# Sequence changes in a minibinder against a Bacteroidota cytoplasmic protein

The target was a cytoplasmic protein from Bacteroidota, or possibly one domain of it.

Target sequence: MEESYDINFLKISHKGSSSHKSEILGSKLCGCFYCQQRYLPSEINEWINDINGETAICPKCGIDAVLSSEYPIEDNKFLDEMNRYWF

Starting binder sequence: MSKLEKIHALYAKYGIKTAGFRAQLFKLSDEQFEEVVAKVDALVDPESEDAAPEAMKTIKAVLAELQQ

Backbone model:
Amino acid sequence: MEESYDINFLKISHKGSSSHKSEILGSKLCGCFYCQQRYLPSEINEWINDINGETAICPKCGIDAVLSSEYPIEDNKFLDEMNRYWF
Amino acid sequence: MSKLEKIHALYAKYGIKTAGFRAQLFKLSDEQFEEVVAKVDALVDPESEDAAPEAMKTIKAVLAELQQ
């Protein structure tokens, strides 16, 4: 039996992918739900000036779909379900 | 209006609050960006319950076409 994430959680998690520079830099790991790769915050080298702060650009694929460790980014199922719902 | 503001306006119309192809859309020519807008307007109902993810998937598809 495959466990799946509630769609409302996928929507809430999507909101966590912008205006999040302090959250990202304070996290031990980041994950992109477009390319589904994980990396340290120090690998991020491009940011968008957003309305409420700065938003990370994924250093692997260039998509602004980066989440901090506040979200279950180490679970491949989470990243896959985020990718499938949003992309 | 700046390019970033135009992208935010497109996103707001379809309820896209955050993550997407903003860097990619920012790099488009004005003509290419208007093609993205036209395709989303033609294919996605902004009143739909799933308008935001539908718009995002449409944007992905148009960007892929533009890169060929």

Nothing was measured in the laboratory: the structures and the effect of each change were all computed predictions.

1. The binder mutant M56K was predicted to bind far more weakly than the starting sequence, which remained the parent sequence. M56, in helix 4, had rested against target F87, whereas the mutant could not be placed reliably on the target. Burying a charge at this nonpolar contact was probably costly.

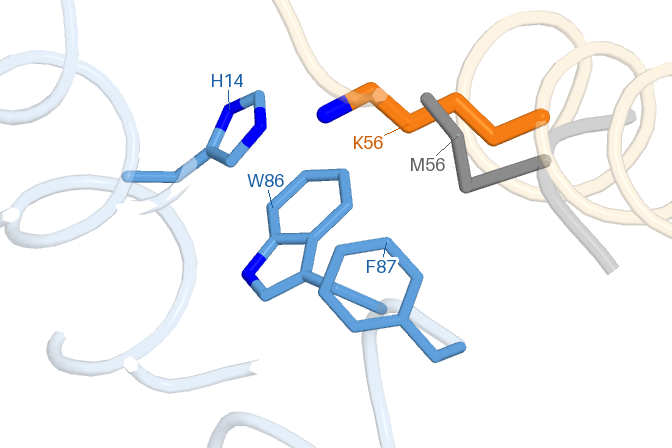
M56K near target H14, W86 and F87, with the old side chain gray, the new one orange and target residues blue. Throughout, dashed lines are the polar contacts of just the one model drawn; the text counts only contacts that most of the models share.

2. K17P was predicted to bind more tightly and became the parent sequence. The loop lysine had only grazed target H14, but proline lay against target H14, K15 and W86. Binder H8 also gained a hydrogen bond to target D50, while binder T18 lost some packing. Proline's compact ring may have fitted this surface while stiffening the loop.

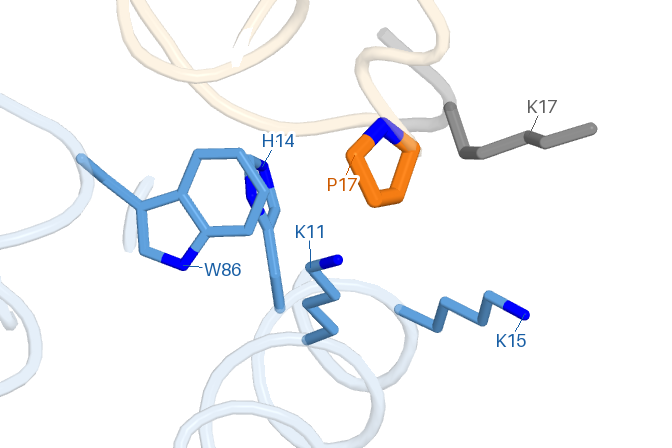
K17P with target K11, H14, K15 and W86.

3. With K57L, the binder was predicted to bind more weakly, and lysine stayed. From helix 4, K57 had lain along target W86 and F87 and hydrogen-bonded to the backbone of target R84 and Y85. Leucine, shorter and lacking an amino group, scarcely reached F87. Binder A52 and P53 also lost their packing against W86.

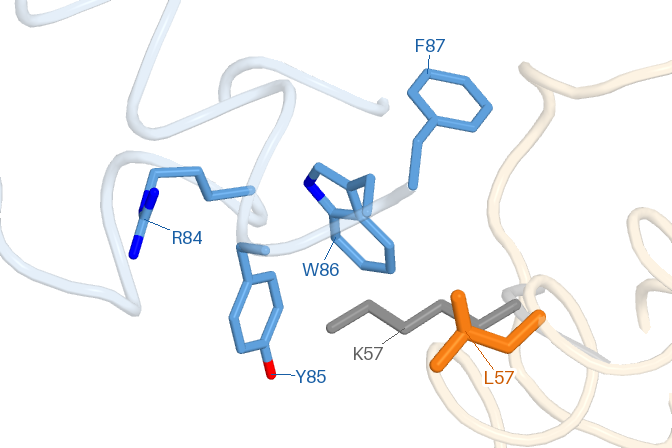
K57L with target R84, Y85, W86 and F87.

4. K60R left predicted binding about the same and was not kept. Like lysine, arginine at this helix 4 position leaned on target Y34 and hydrogen-bonded to the backbone of target F87. Its added hydrogen bond to Y34 brought no evident benefit.

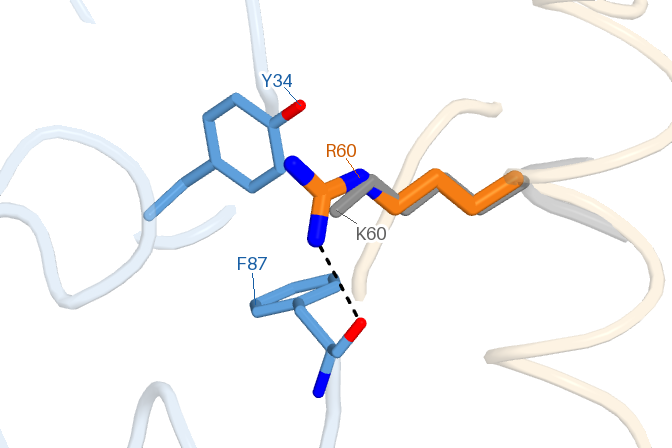
K60R with target Y34 and F87.

5. The K60W mutant was predicted to bind more weakly and was set aside. Tryptophan packed against target Y34 and I63 but gave up the hydrogen bond to the target F87 backbone, and binder H8 and T18 lost hydrogen bonds too. Together with K60R, this suggested a preference for a long, flexible, positively charged donor.

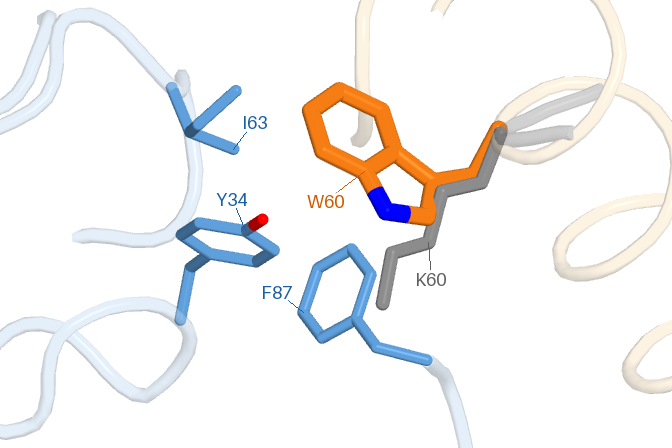
K60W with target Y34, I63 and F87.

6. M56Y was predicted to bind more weakly, so methionine was retained. Tyrosine kept the contact with target F87, added packing against target H14 and W86, and hydrogen-bonded to H14. Meanwhile, contacts shifted along binder residues 18 to 20. Despite touching more of the target, the rigid, polar-tipped ring may have fitted less well than flexible, nonpolar methionine.

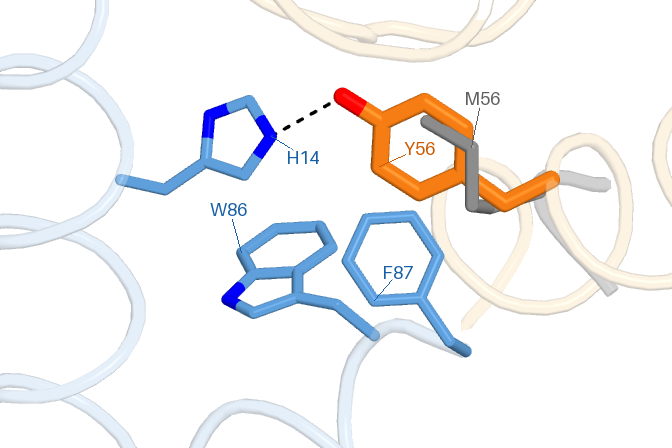
M56Y with target H14, W86 and F87.

7. L4F+H8Y, both in helix 1, was predicted to bind about as tightly as the parent sequence and was not adopted. L4 had only brushed target N49, whereas phenylalanine lay against target I48. Tyrosine preserved H8's packing against target I51 but lost its hydrogen bond to target D50. A gain and a loss may have cancelled.

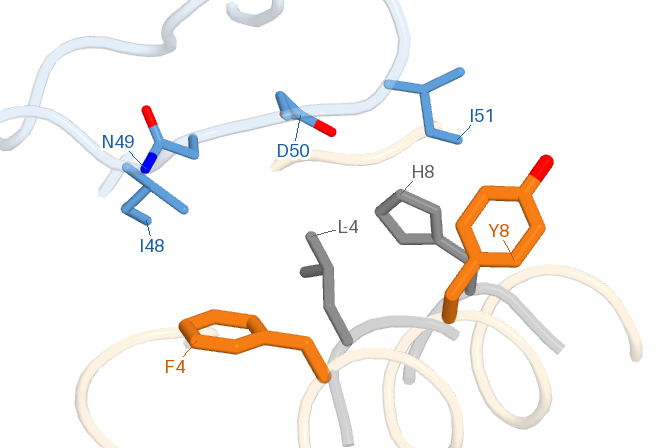
L4F+H8Y with target I48, N49, D50 and I51.

8. I16L made no appreciable difference to predicted binding and was dropped. This loop position traded a glancing contact with target H14 for one with target W86. Binder T18 lost its hydrogen bonds to target H14 and S17, as in mutants 5 and 6, so that loss alone probably did not explain those results.

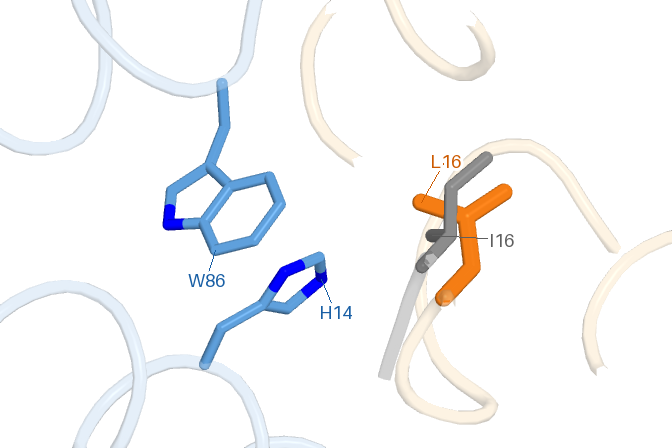
I16L with target H14 and W86.

9. T18D+K57L was predicted to bind more weakly and was discarded. Loop residue T18 had hydrogen-bonded to target H14, S17 and S18; aspartate bonded only to S18, through its own backbone, and placed a negative charge near target D50. Leucine touched target F87 but lacked lysine's hydrogen bonds. Since K57L was unfavorable alone, any cost of the charge repulsion remained uncertain.

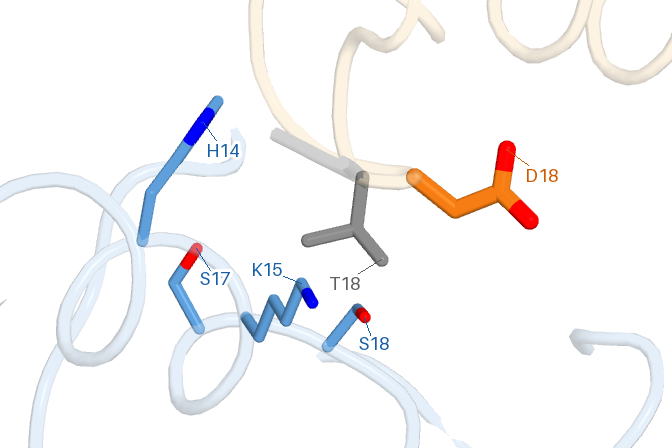
T18D with target H14, K15, S17 and S18.

10. Carrying K57N, the binder was predicted to bind more weakly, and the parent sequence stood. Asparagine made neither of lysine's bonds to the target R84 and Y85 backbone and hardly met target F87. Binder A52, P53 and K60 lost contacts as well. Polarity apparently could not substitute for lysine's reach and charge.

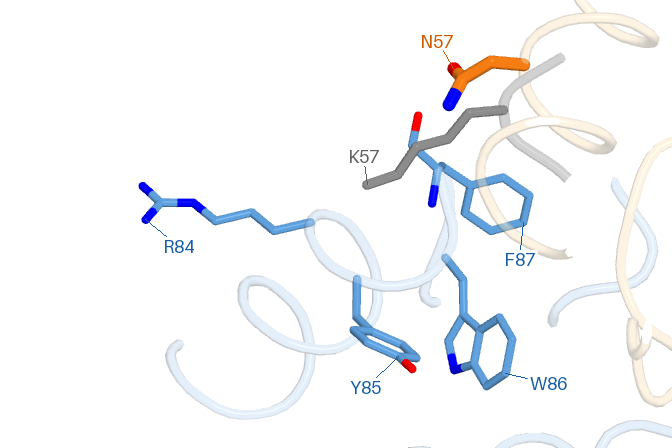
K57N with target R84, Y85, W86 and F87.

11. Q24N+K57Q was predicted to bind more weakly, and neither change was kept. Shortening Q24, in helix 2, removed its hydrogen bond to the target G62 backbone. Glutamine at binder position 57 still packed against target F87 but lost the contacts with target R84, Y85 and W86. Either change could have contributed.

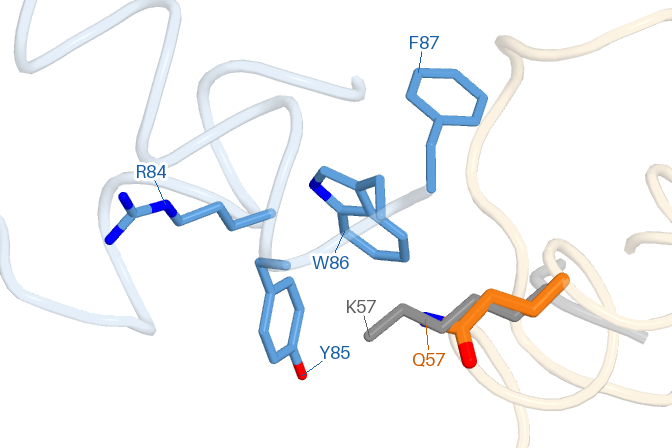
K57Q with target R84, Y85, W86 and F87.

12. For T18Y, predicted binding was essentially unchanged, and threonine stayed. Tyrosine gave up the hydrogen bonds to target H14, S17 and S18 and only skimmed target S18 and D64. Binder G20 gained a backbone-to-backbone bond with D64, suggesting that the loop had another way to hold on.

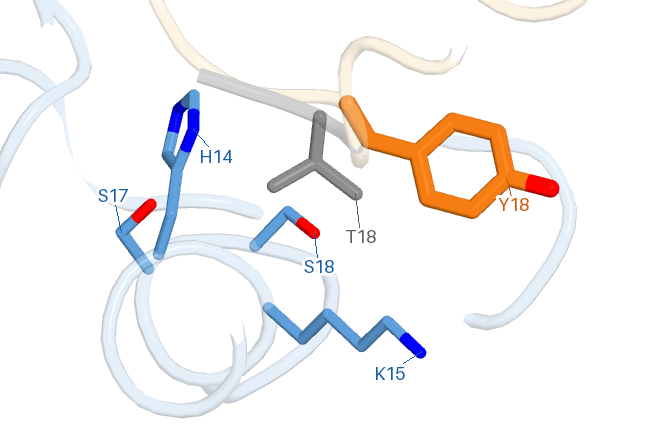
T18Y with target H14, K15, S17 and S18.

13. R22K was predicted to bind far more tightly and became the parent sequence. At this helix 2 position, both side chains formed salt bridges with target D50 and D64, so the direct contacts did not explain the gain. The slimmer lysine may have let its neighbors settle closer: binder L4 now packed against target D50 and I51, and binder T18 rearranged its hydrogen bonds.

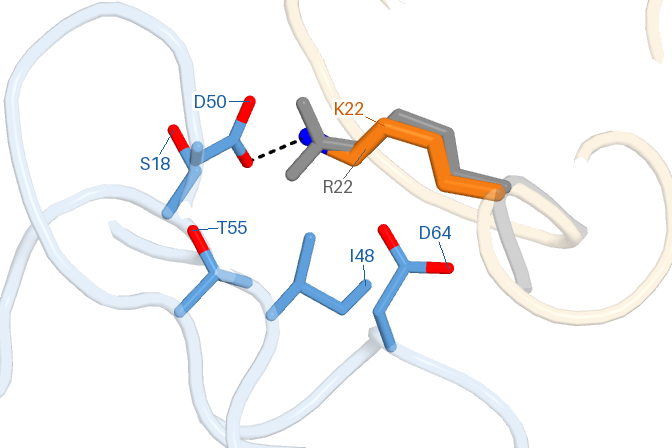
R22K with target S18, I48, D50, T55 and D64.

14. T18P+F26L was predicted to bind more tightly, and both changes entered the parent sequence. Proline lost threonine's contacts with target H14 and K15 but made a backbone hydrogen bond to target S18. In helix 2, leucine just reached target I48, where F26 had made no steady contact. Binder G20 gained backbone bonds to target D64, while binder K22 lost its salt bridge to that residue. Proline may have steadied the loop, but neither change was tested alone.

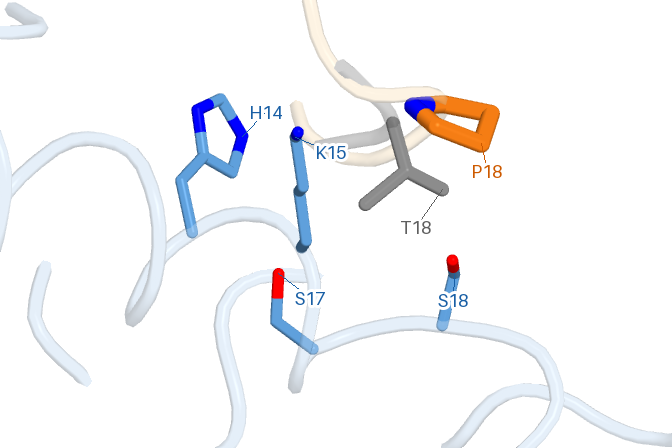
T18P with target H14, K15, S17 and S18.

15. A19L+M56Y was predicted to bind far more weakly and was rejected. Loop residue A19 had touched target S17 and bonded through its backbone to target H14. Leucine lost that bond while contacting target H14, S17, S18 and D64. Tyrosine exchanged methionine's contact with target F87 for H14 and W86. Two larger side chains around H14 may have crowded the interface.

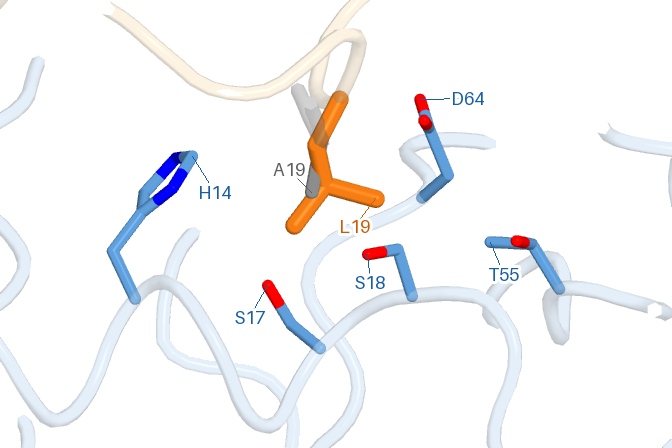
A19L with target H14, S17, S18, T55 and D64.

16. A19L alone was predicted to bind far more weakly, so alanine remained. Leucine now lay against target H14, F33 and F87, again without the backbone bond to H14, and binder P17 lost its packing against target K15. This change was thus sufficient for a large loss, probably because the loop needed a small residue here to sit close to the target.

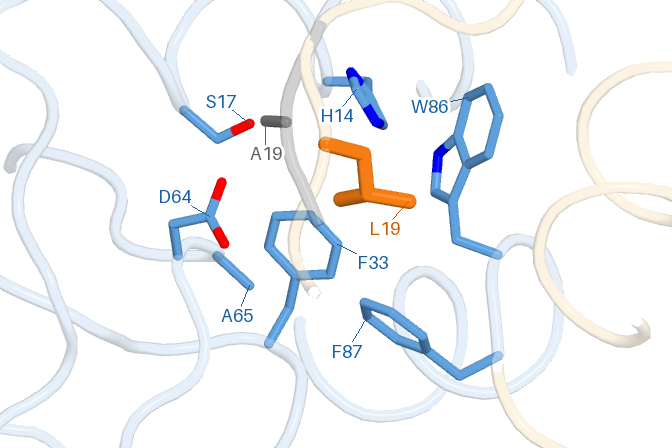
A19L with target H14, S17, F33, D64, A65, W86 and F87.

17. A23S was predicted to bind much like the parent sequence and was not carried forward. In helix 2, alanine had rested on target I57 and bonded through its backbone to target D64. Serine made only marginal contacts with target I48, I57, G62 and D64. The contacts did not explain why this was tolerated.

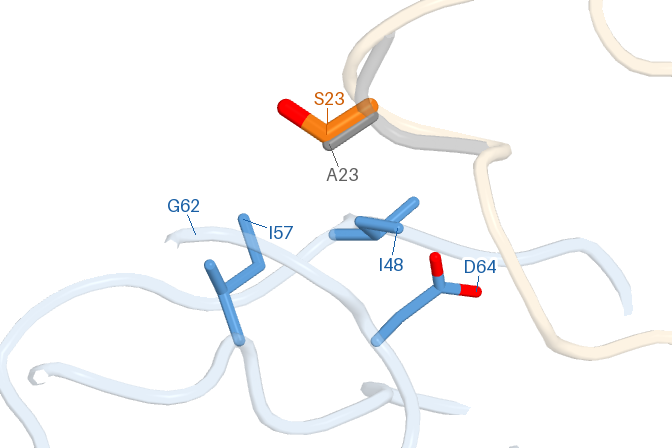
A23S with target I48, I57, G62 and D64.

18. H8N+A52S was predicted to bind far more weakly and was not kept. Asparagine preserved the hydrogen bond to target D50 but lost the packing against target I51. Binder L4 also lost I51, and binder K22 lost target I48. Serine, in helix 4, touched target W86 as alanine had. The lost nonpolar packing pointed toward H8N, although a cost from the more polar serine could not be excluded.

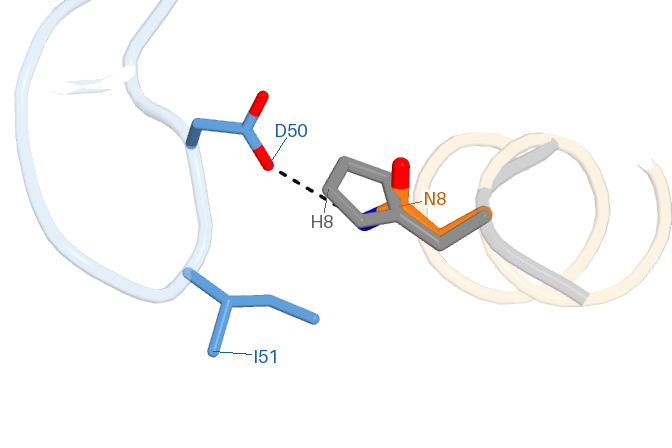
H8N with target D50 and I51.

The best design combined K17P+T18P+R22K+F26L. It had a confidently modelled interface and was predicted to bind far more tightly than the starting sequence.

Final binder sequence: MSKLEKIHALYAKYGIPPAGFKAQLLKLSDEQFEEVVAKVDALVDPESEDAAPEAMKTIKAVLAELQQ

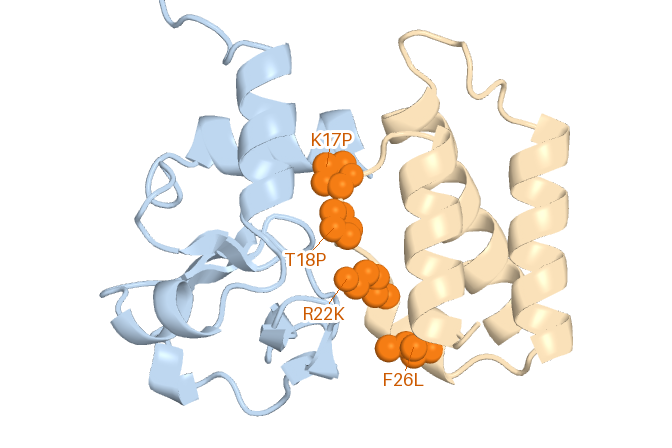
The final complex, with the target pale blue, the binder pale orange and side chains that differ from the start as orange spheres.

The predictions favored a compact binder loop against target H14, K15, S17 and S18, with proline at position 17 and a small alanine at 19. Position 18 was more tolerant, and proline there was favored together with L26. The backbone of binder residues 20 to 23 hydrogen-bonded to target D64, while binder F21, never varied, lay against target Y34, I63 and F87. At binder position 22, beside acidic target D50, lysine was strongly preferred to arginine.

In helix 4, the predictions favored flexible, nonpolar M56 against target F87, and long, positive side chains reaching the target's C-terminal backbone: lysine at 57, and lysine or arginine at 60. Less directly, they supported a ring at binder position 8 against target I51 and glutamine at 24 reaching target G62. They argued against bulk at binder position 19, lysine or tyrosine at 56, shorter neutral residues at 57 and tryptophan at 60, even where a replacement touched more of the target.